# Sequence changes in a minibinder against phosphopantetheine adenylyltransferase

The target was phosphopantetheine adenylyltransferase from Bacteroidota.

Target sequence: MKRVAFFPGSFDPFTKGHEDIVRRGLKLFDEIIIGIGTNSAKKRYFEIPEIESAIKRAFQDDERVKVVHYDDLTAAVAQQYGARFIIRGLRNTTDFEYENTISQVNRQLVADLETVFLITSPEFAPISSTIVRELHKFGADISSYIP

Starting binder: MAAYERVLAVAEEIAENTNFTFDWERDGDDVEMRLEFYRDEDDDEPLGEPTYRYRGGKLTAEDDYDGFDDW

Predicted complex (target, then binder):
């Protein structure tokens, strides 16, 4: 049976940390669907088409990676795409506390949906989309943080 | 069991054992459920607030895919 994983997030922007999770995840899964969540109270900094294009470019030669955007319940969208797994990265114990809670809710919504965590590589642990946006807002070059 | 009832049950257990607090409201058949994540219990604002809404027999969510510090 083909193992499909769903990687949900705002990806505002998509970072080298996210890229690392996807590339390492392809060692575990046959296909990864990157889902750009759009049902948020937070104001986006980068536009959805810009984010989508950047991700597609980063993985343009790998048919195992797909990109979608969605505005529905994440667990339901994962199921809709035939994904039996959600993948996420953990940078620290605070991330784990938050992500574990979401994973427990998702399991109650879709019984056969398993959340798999990858521990962020040390070089990427300091990177977050929040930090990248702040650097960009102040005119810093962010090219070293994005694929 | 309806989808929102499963979320409600697990959310109550989570609030007892984590830095999440759980708050919910009912208006007729509509339900809104908020999980609020606090770094410290004395903070005025949550770091993240995934929200689930049950309306017209359908469960939807807001911010159920990101953490408090945008991964």
């Amino acid at each position: 049976m083909k193992r499909v994983a769903f990687f949900p997030g705002s990806f505002d922007p998509f970072t080298k940390g996210h890229e690392d999770i996807v590339r390492r995840g392809l060692k575990l899964f046959d296909e990864i669907i990157i889902g750009i969540g759009t049902n948020s109270a937070k104001k986006r900094y980068f536009e959805i088409p810009e984010i989508e294009s950047a991700i597609k470019r980063a993985f343009q030669d790998d048919e195992r990676v797909k990109v979608v955007h969605y505005d529905d319940l994440t667990a339901a969208v994962a199921q809709q795409y035939g994904a039996r797994f959600i993948i996420r990265g953990l940078r620290n114990t605070t991330d784990f506390e938050y992500e574990n809670t979401i994973s427990q809710v998702n399991r109650q919504l879709v019984a056969d949906l398993e959340t798999v965590f990858l521990i962020t590589s040390p070089e990427f642990a300091p990177i977050s989309s929040t930090i990248v946006r702040e650097l960009h807002k102040f005119g810093a070059d962010i090219s070293s943080y994005i694929p | 069991m309806a989808a929102y009832e499963r979320v409600l049950a697990v959310a109550e257990e989570i609030a007892e054992n984590t830095n999440f607090t759980f708050d919910w409201e009912r208006d007729g058949d509509d339900v809104e459920m908020r999980l609020e994540f606090y770094r410290d219990e004395d903070d005025d604002e949550p770091l993240g607030e995934p929200t689930y809404r049950y309306r017209g027999g359908k469960l939807t969510a807001e911010d159920d895919y990101d953490g408090f510090d945008d991964w």

All structures and binding outcomes below were computed, and none was measured experimentally.

(1) The first variant combined V7Q and F68T, and its predicted binding was far weaker than that of the starting design, which remained the reference. Binder V7, in helix 1, had rested against target V105 and L109, and loop residue F68 against target T94 and Y98. The variant could not be placed reliably on the target. Polar replacements plausibly weakened both hydrophobic contacts, although their effects were not separated.

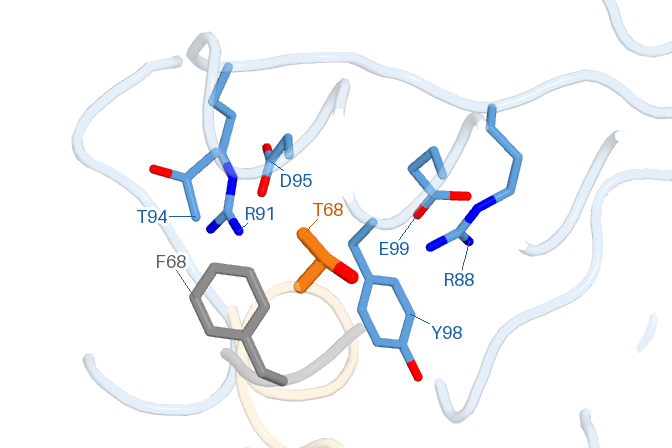
F68T overlaid on the reference pose near target R91, T94 and Y98, with the old side chain gray, the new one orange and target residues blue. Each close-up shows one of several predicted models, with close polar atoms joined by dashes; the text goes by what most predictions agree on, which may be fewer bonds.

(2) Carrying R6V and D70E, the binder was predicted to bind worse than the reference. In helix 1, valine touched target Q108 but lacked arginine's hydrogen bond to its backbone. In the binder's terminal loop, E70 kept the salt bridge to target R133 and added one to K42. However, the pose shifted, and binder D63 lost hydrogen bonds to target N39 and S40, so the losses may have outweighed the new charge pair.

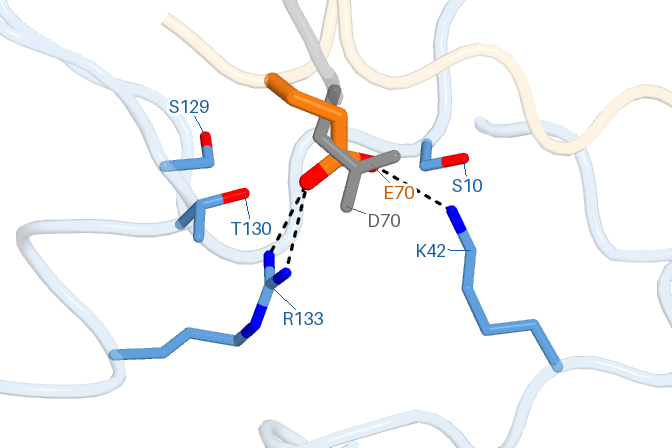
D70E with target K42, S129, T130 and R133.

(3) For F37Q, the predicted binding outlook was strongly negative. Binder F37, in strand 2, had lain against target T94, E97 and Y98, and glutamine left no dependable model of the complex. This suggested that the helical target surface there needed a broad, nonpolar partner.

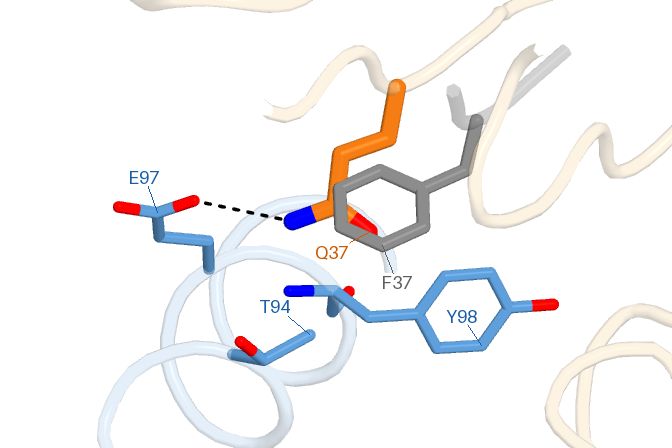
F37Q with target T94, E97 and Y98.

(4) Set against the reference, the G67E variant was predicted to bind more weakly. Both residues only grazed the target near K42 and R88, but neighboring binder Y65 lost contact with target G9 and S10 while gaining T74 and I86. Glycine may have mattered for the shape it allowed the terminal loop.

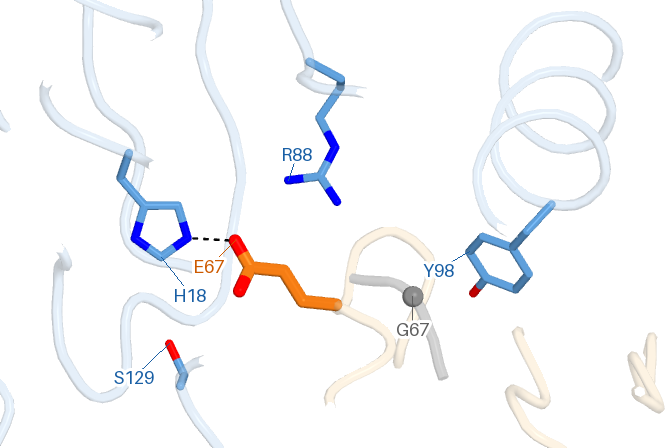
G67E with target H18, R88, Y98 and S129.

(5) The F68M variant was assessed next, and its predicted binding was on par with the reference. Methionine preserved the loop's packing against target T94 and Y98, and its backbone formed a hydrogen bond to R91. A flexible hydrophobic side chain apparently sufficed in this pose, but the change was not kept.

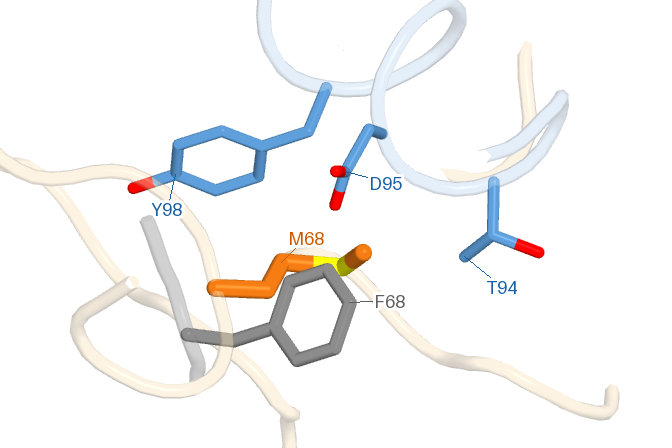
F68M with target T94, D95 and Y98.

(6) With R6F, the binder was expected to bind worse than the reference. The helix 1 residue exchanged its hydrogen bond to the backbone of target Q108 for packing against L109, and binder V7 lost contact with target V105. As in variant 2, nonpolar contact seemed a poor replacement for arginine's bond.

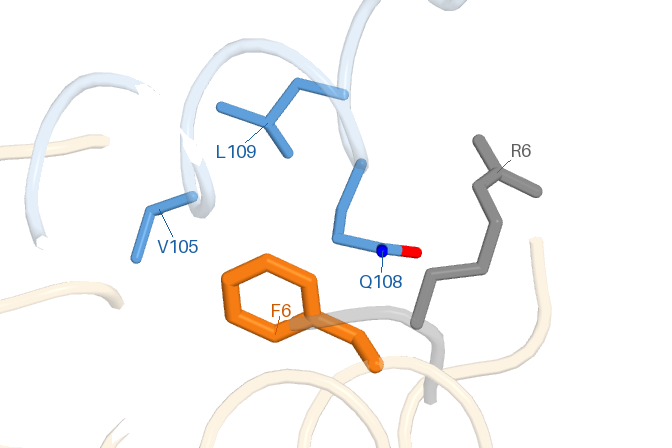
R6F with target V105, Q108 and L109.

(7) For L35E with Y52F, the computed outlook was strongly negative. Binder L35, in strand 2, had only brushed target T101 and V105, while Y52, in strand 3, had contacted target L73 and V105. No reliable binding arrangement emerged. A charge replacing leucine might have disturbed the binder's fold, but loss of the tyrosine hydroxyl could also have contributed.

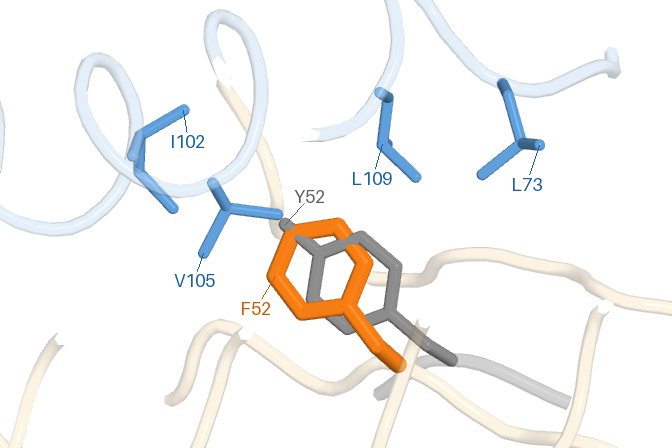
Y52F with target L73, I102, V105 and L109.

(8) Compared with the reference, the variant with D66I and D70Y was predicted to bind about equally and was not kept. The two loop aspartates had formed salt bridges to target K42 and R133, respectively, whereas their replacements hardly reached the target. New hydrogen bonds, from binder D63 to target Y98 and binder D64 to target N39, may have compensated.

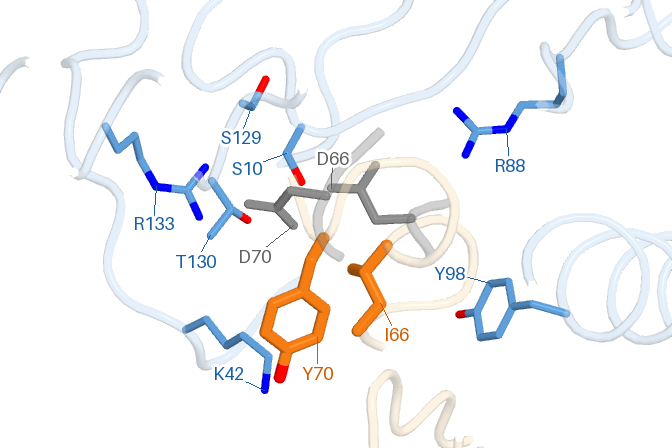
D66I and D70Y with target S10, K42, Y98, T130 and R133.

(9) The next variant, E62R, had predicted binding similar to the reference and was set aside. In strand 4, arginine lost glutamate's hydrogen bond to the backbone of target A41 but lay against N39, S40 and A41. Tolerance of the reversal suggested that charge mattered little here.

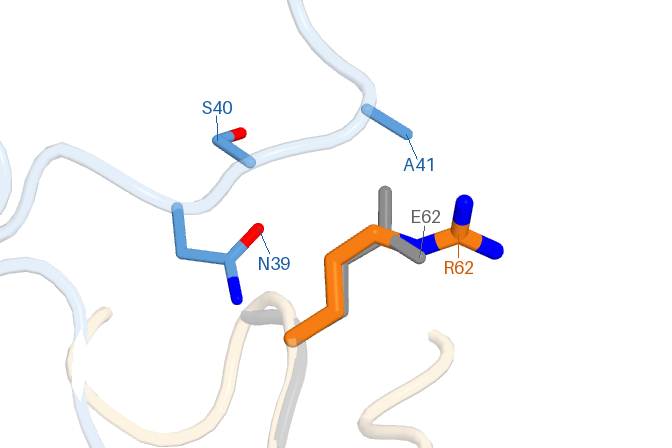
E62R with target N39, S40 and A41.

(10) Carrying D63L, the binder was modelled as binding worse than the reference. This strand 4 residue gave up hydrogen bonds to target N39 and S40 and contacted I102 instead. Binder D64 also lost its bond to the backbone of target T74. The hydrophobic contact apparently did not repay the polar losses.

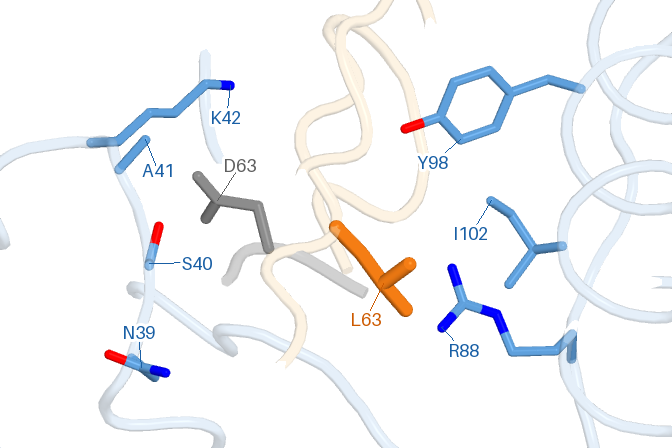
D63L with target N39, S40, Y98 and I102.

(11) For P50A, the predicted outlook was positive, and this variant became the reference. Proline in strand 3 had pressed against target Y98 and I102, which alanine scarcely touched. The pose shifted, bringing hydrogen bonds from the backbone of binder E49 to target Y98 and from binder Y65 to target D95. Binder F68 now sat among target G17, I21, G89, R91, T120 and F124. Removing the rigid proline may have permitted this rearrangement, although some contacts were lost, including binder N19 with target E97.

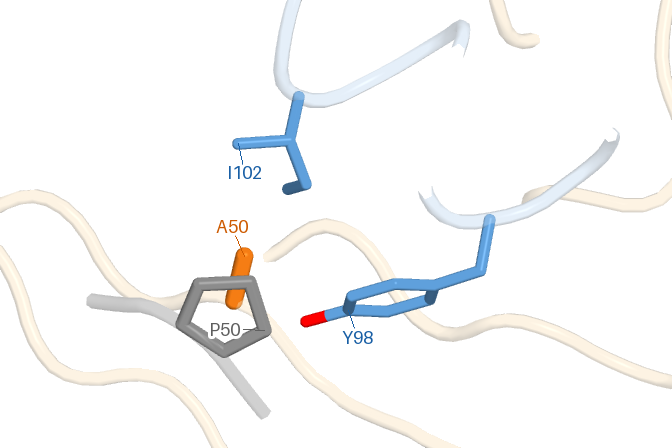
P50A with target Y98 and I102.

(12) Against the new reference, the variant with F20W and A61S was predicted to bind more weakly. Binder W20, in a loop, retained packing against target Y98 and T101 and added a hydrogen bond to T101. In strand 4, binder S61 gained contact with target L73. The pose moved, however, and binder Y65 lost its bonds to target D95, a possible cause of the decline.

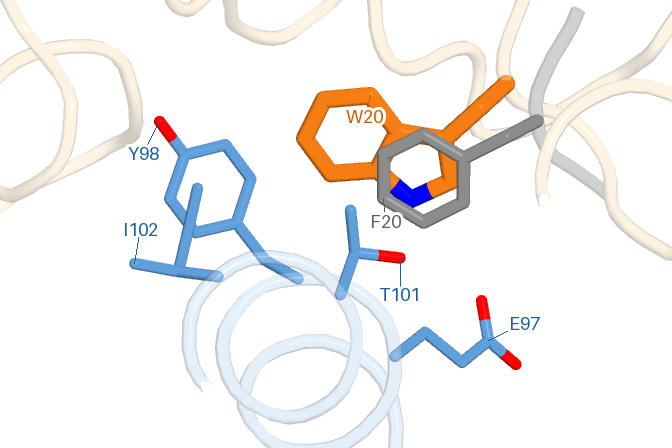
F20W with target E97, Y98, T101 and I102.

(13) The variant pairing F20W with F68A had weaker predicted binding than the reference. Tryptophan again bonded to target T101, and also to the backbone of E97. Alanine no longer filled the target pocket lined by I21, T120 and F124. That vacancy seemed the likelier cause, although it was not isolated.

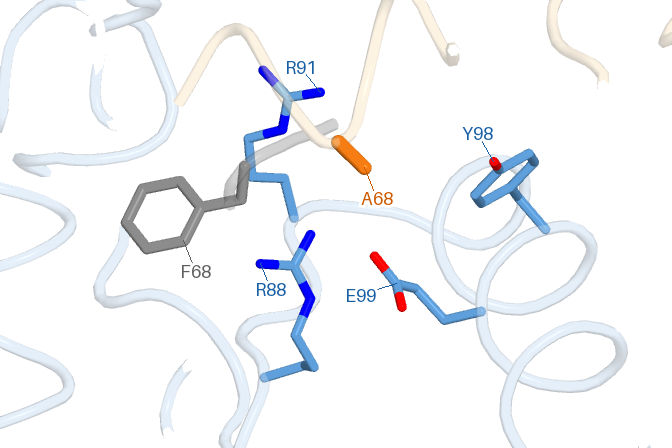
F68A with target R88, R91, Y98 and E99, the reference binder overlaid on the variant's pose.

(14) With D66R, the binder was predicted to bind far worse than the reference. Loop residue D66 had hydrogen-bonded to target T130 and, through its backbone, to R91. Arginine instead lay against target K42, the pose shifted, and binder Y65 lost its hold on target D95. A long, positive side chain may have been poorly suited to these basic surroundings.

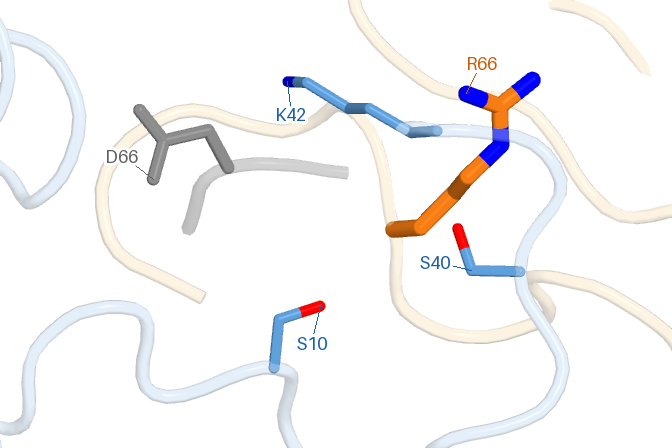
D66R with target S10, S40 and K42, the reference binder overlaid on the variant's pose.

(15) For F20W with D64N, the computed outlook was positive, and both changes joined P50A in the reference. Binder W20 added its hydrogen bond to target T101, while N64 in strand 4, like the aspartate, only skimmed target K42 and Y98. Binder R39 gained a hydrogen bond to target T93 and a salt bridge to E97. Neither change could be credited alone, especially as the same tryptophan bond had appeared in variants 12 and 13.

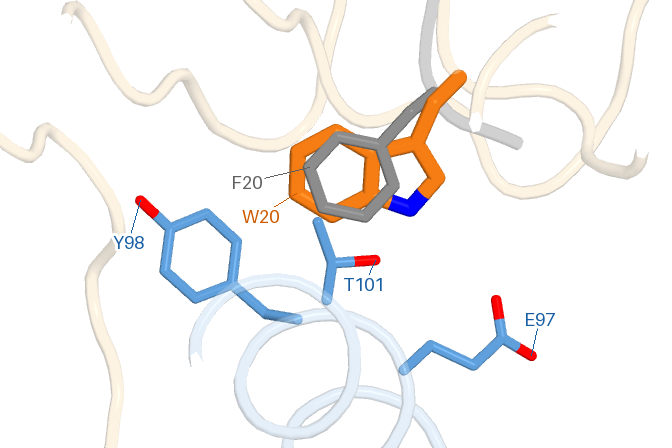
F20W with target E97, Y98 and T101.

(16) Relative to this reference, the variant with L59Y and D66R was predicted to bind far more weakly. In strand 4, tyrosine kept leucine's contact with target L109 but lost L73. Arginine gave up the loop's bonds to target R91 and T130 for a backbone bond to Y98, and the pose shifted. Given variant 14, D66R might have explained the decline, leaving the effect of L59Y uncertain.

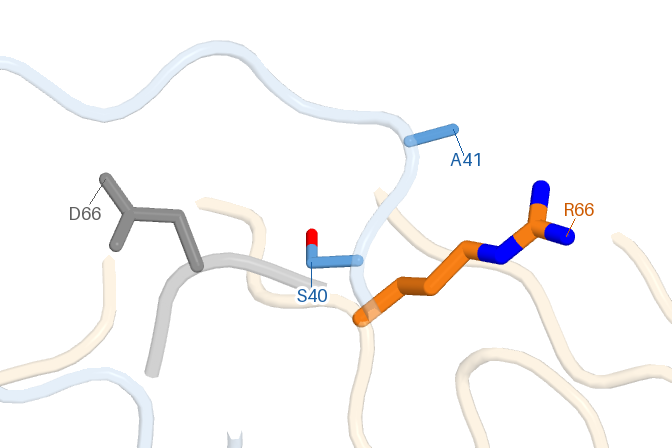
D66R with target S40 and A41, the reference binder overlaid on the variant's pose.

(17) The D63N variant was assessed, and its predicted binding was weaker than that of the reference. The strand 4 aspartate had hydrogen-bonded to target Y98, which asparagine hardly touched, and binder R39 lost its links to target T93 and E97. Because the two side chains are similar in size, the carboxylate itself appeared to matter.

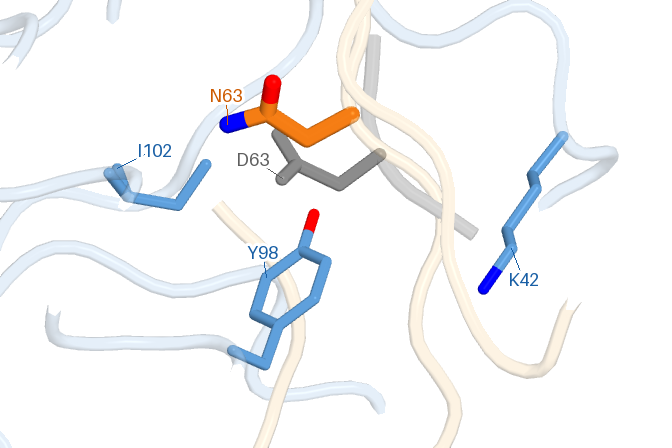
D63N with target K42, Y98 and I102.

The best design carried F20W, P50A and D64N. It was predicted to bind far better than the starting design, with a confidently modelled interface.

Final binder: MAAYERVLAVAEEIAENTNWTFDWERDGDDVEMRLEFYRDEDDDEPLGEATYRYRGGKLTAEDNYDGFDDW

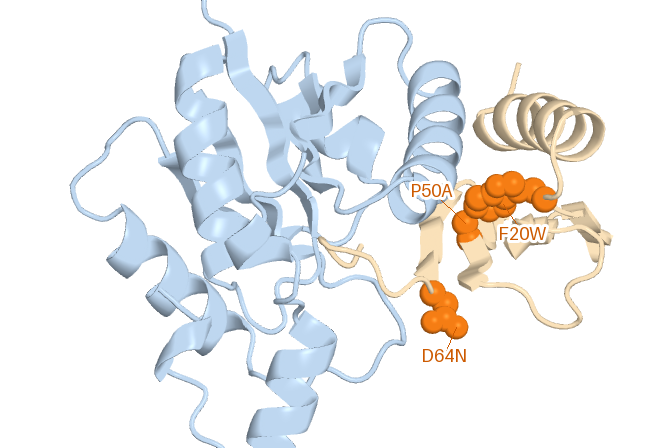
The final complex, with the target pale blue, the binder pale orange and the side chains changed by F20W, P50A and D64N as orange spheres.

Overall, the predictions favored nonpolar coverage of the target's helical surface from T94 to L109, supplied by binder V7, V10, I14 and L59 and the aromatic W20, F37 and Y52. Polar binder residues supplemented this packing: R6 bonded to target Q108, R39 paired with target E97, and D63 bonded to target Y98. Alanine was preferred to proline at binder position 50, and W20 was favored in combination with N64.

In the binder's terminal loop, the favored arrangement had Y65 bonded to target D95, F68 in the target pocket around I21 and F124, and W71 against target P8, T74 and I102. Acidic binder D66 and D70 met target T130 and R133, respectively. The predictions argued against glutamine at binder position 37, arginine at 66, phenylalanine at 6, leucine or asparagine at 63, and glutamate in place of glycine at 67. Less certainly, because these came in paired changes, they disfavored polar residues at binder positions 7 and 35 and small ones at 68.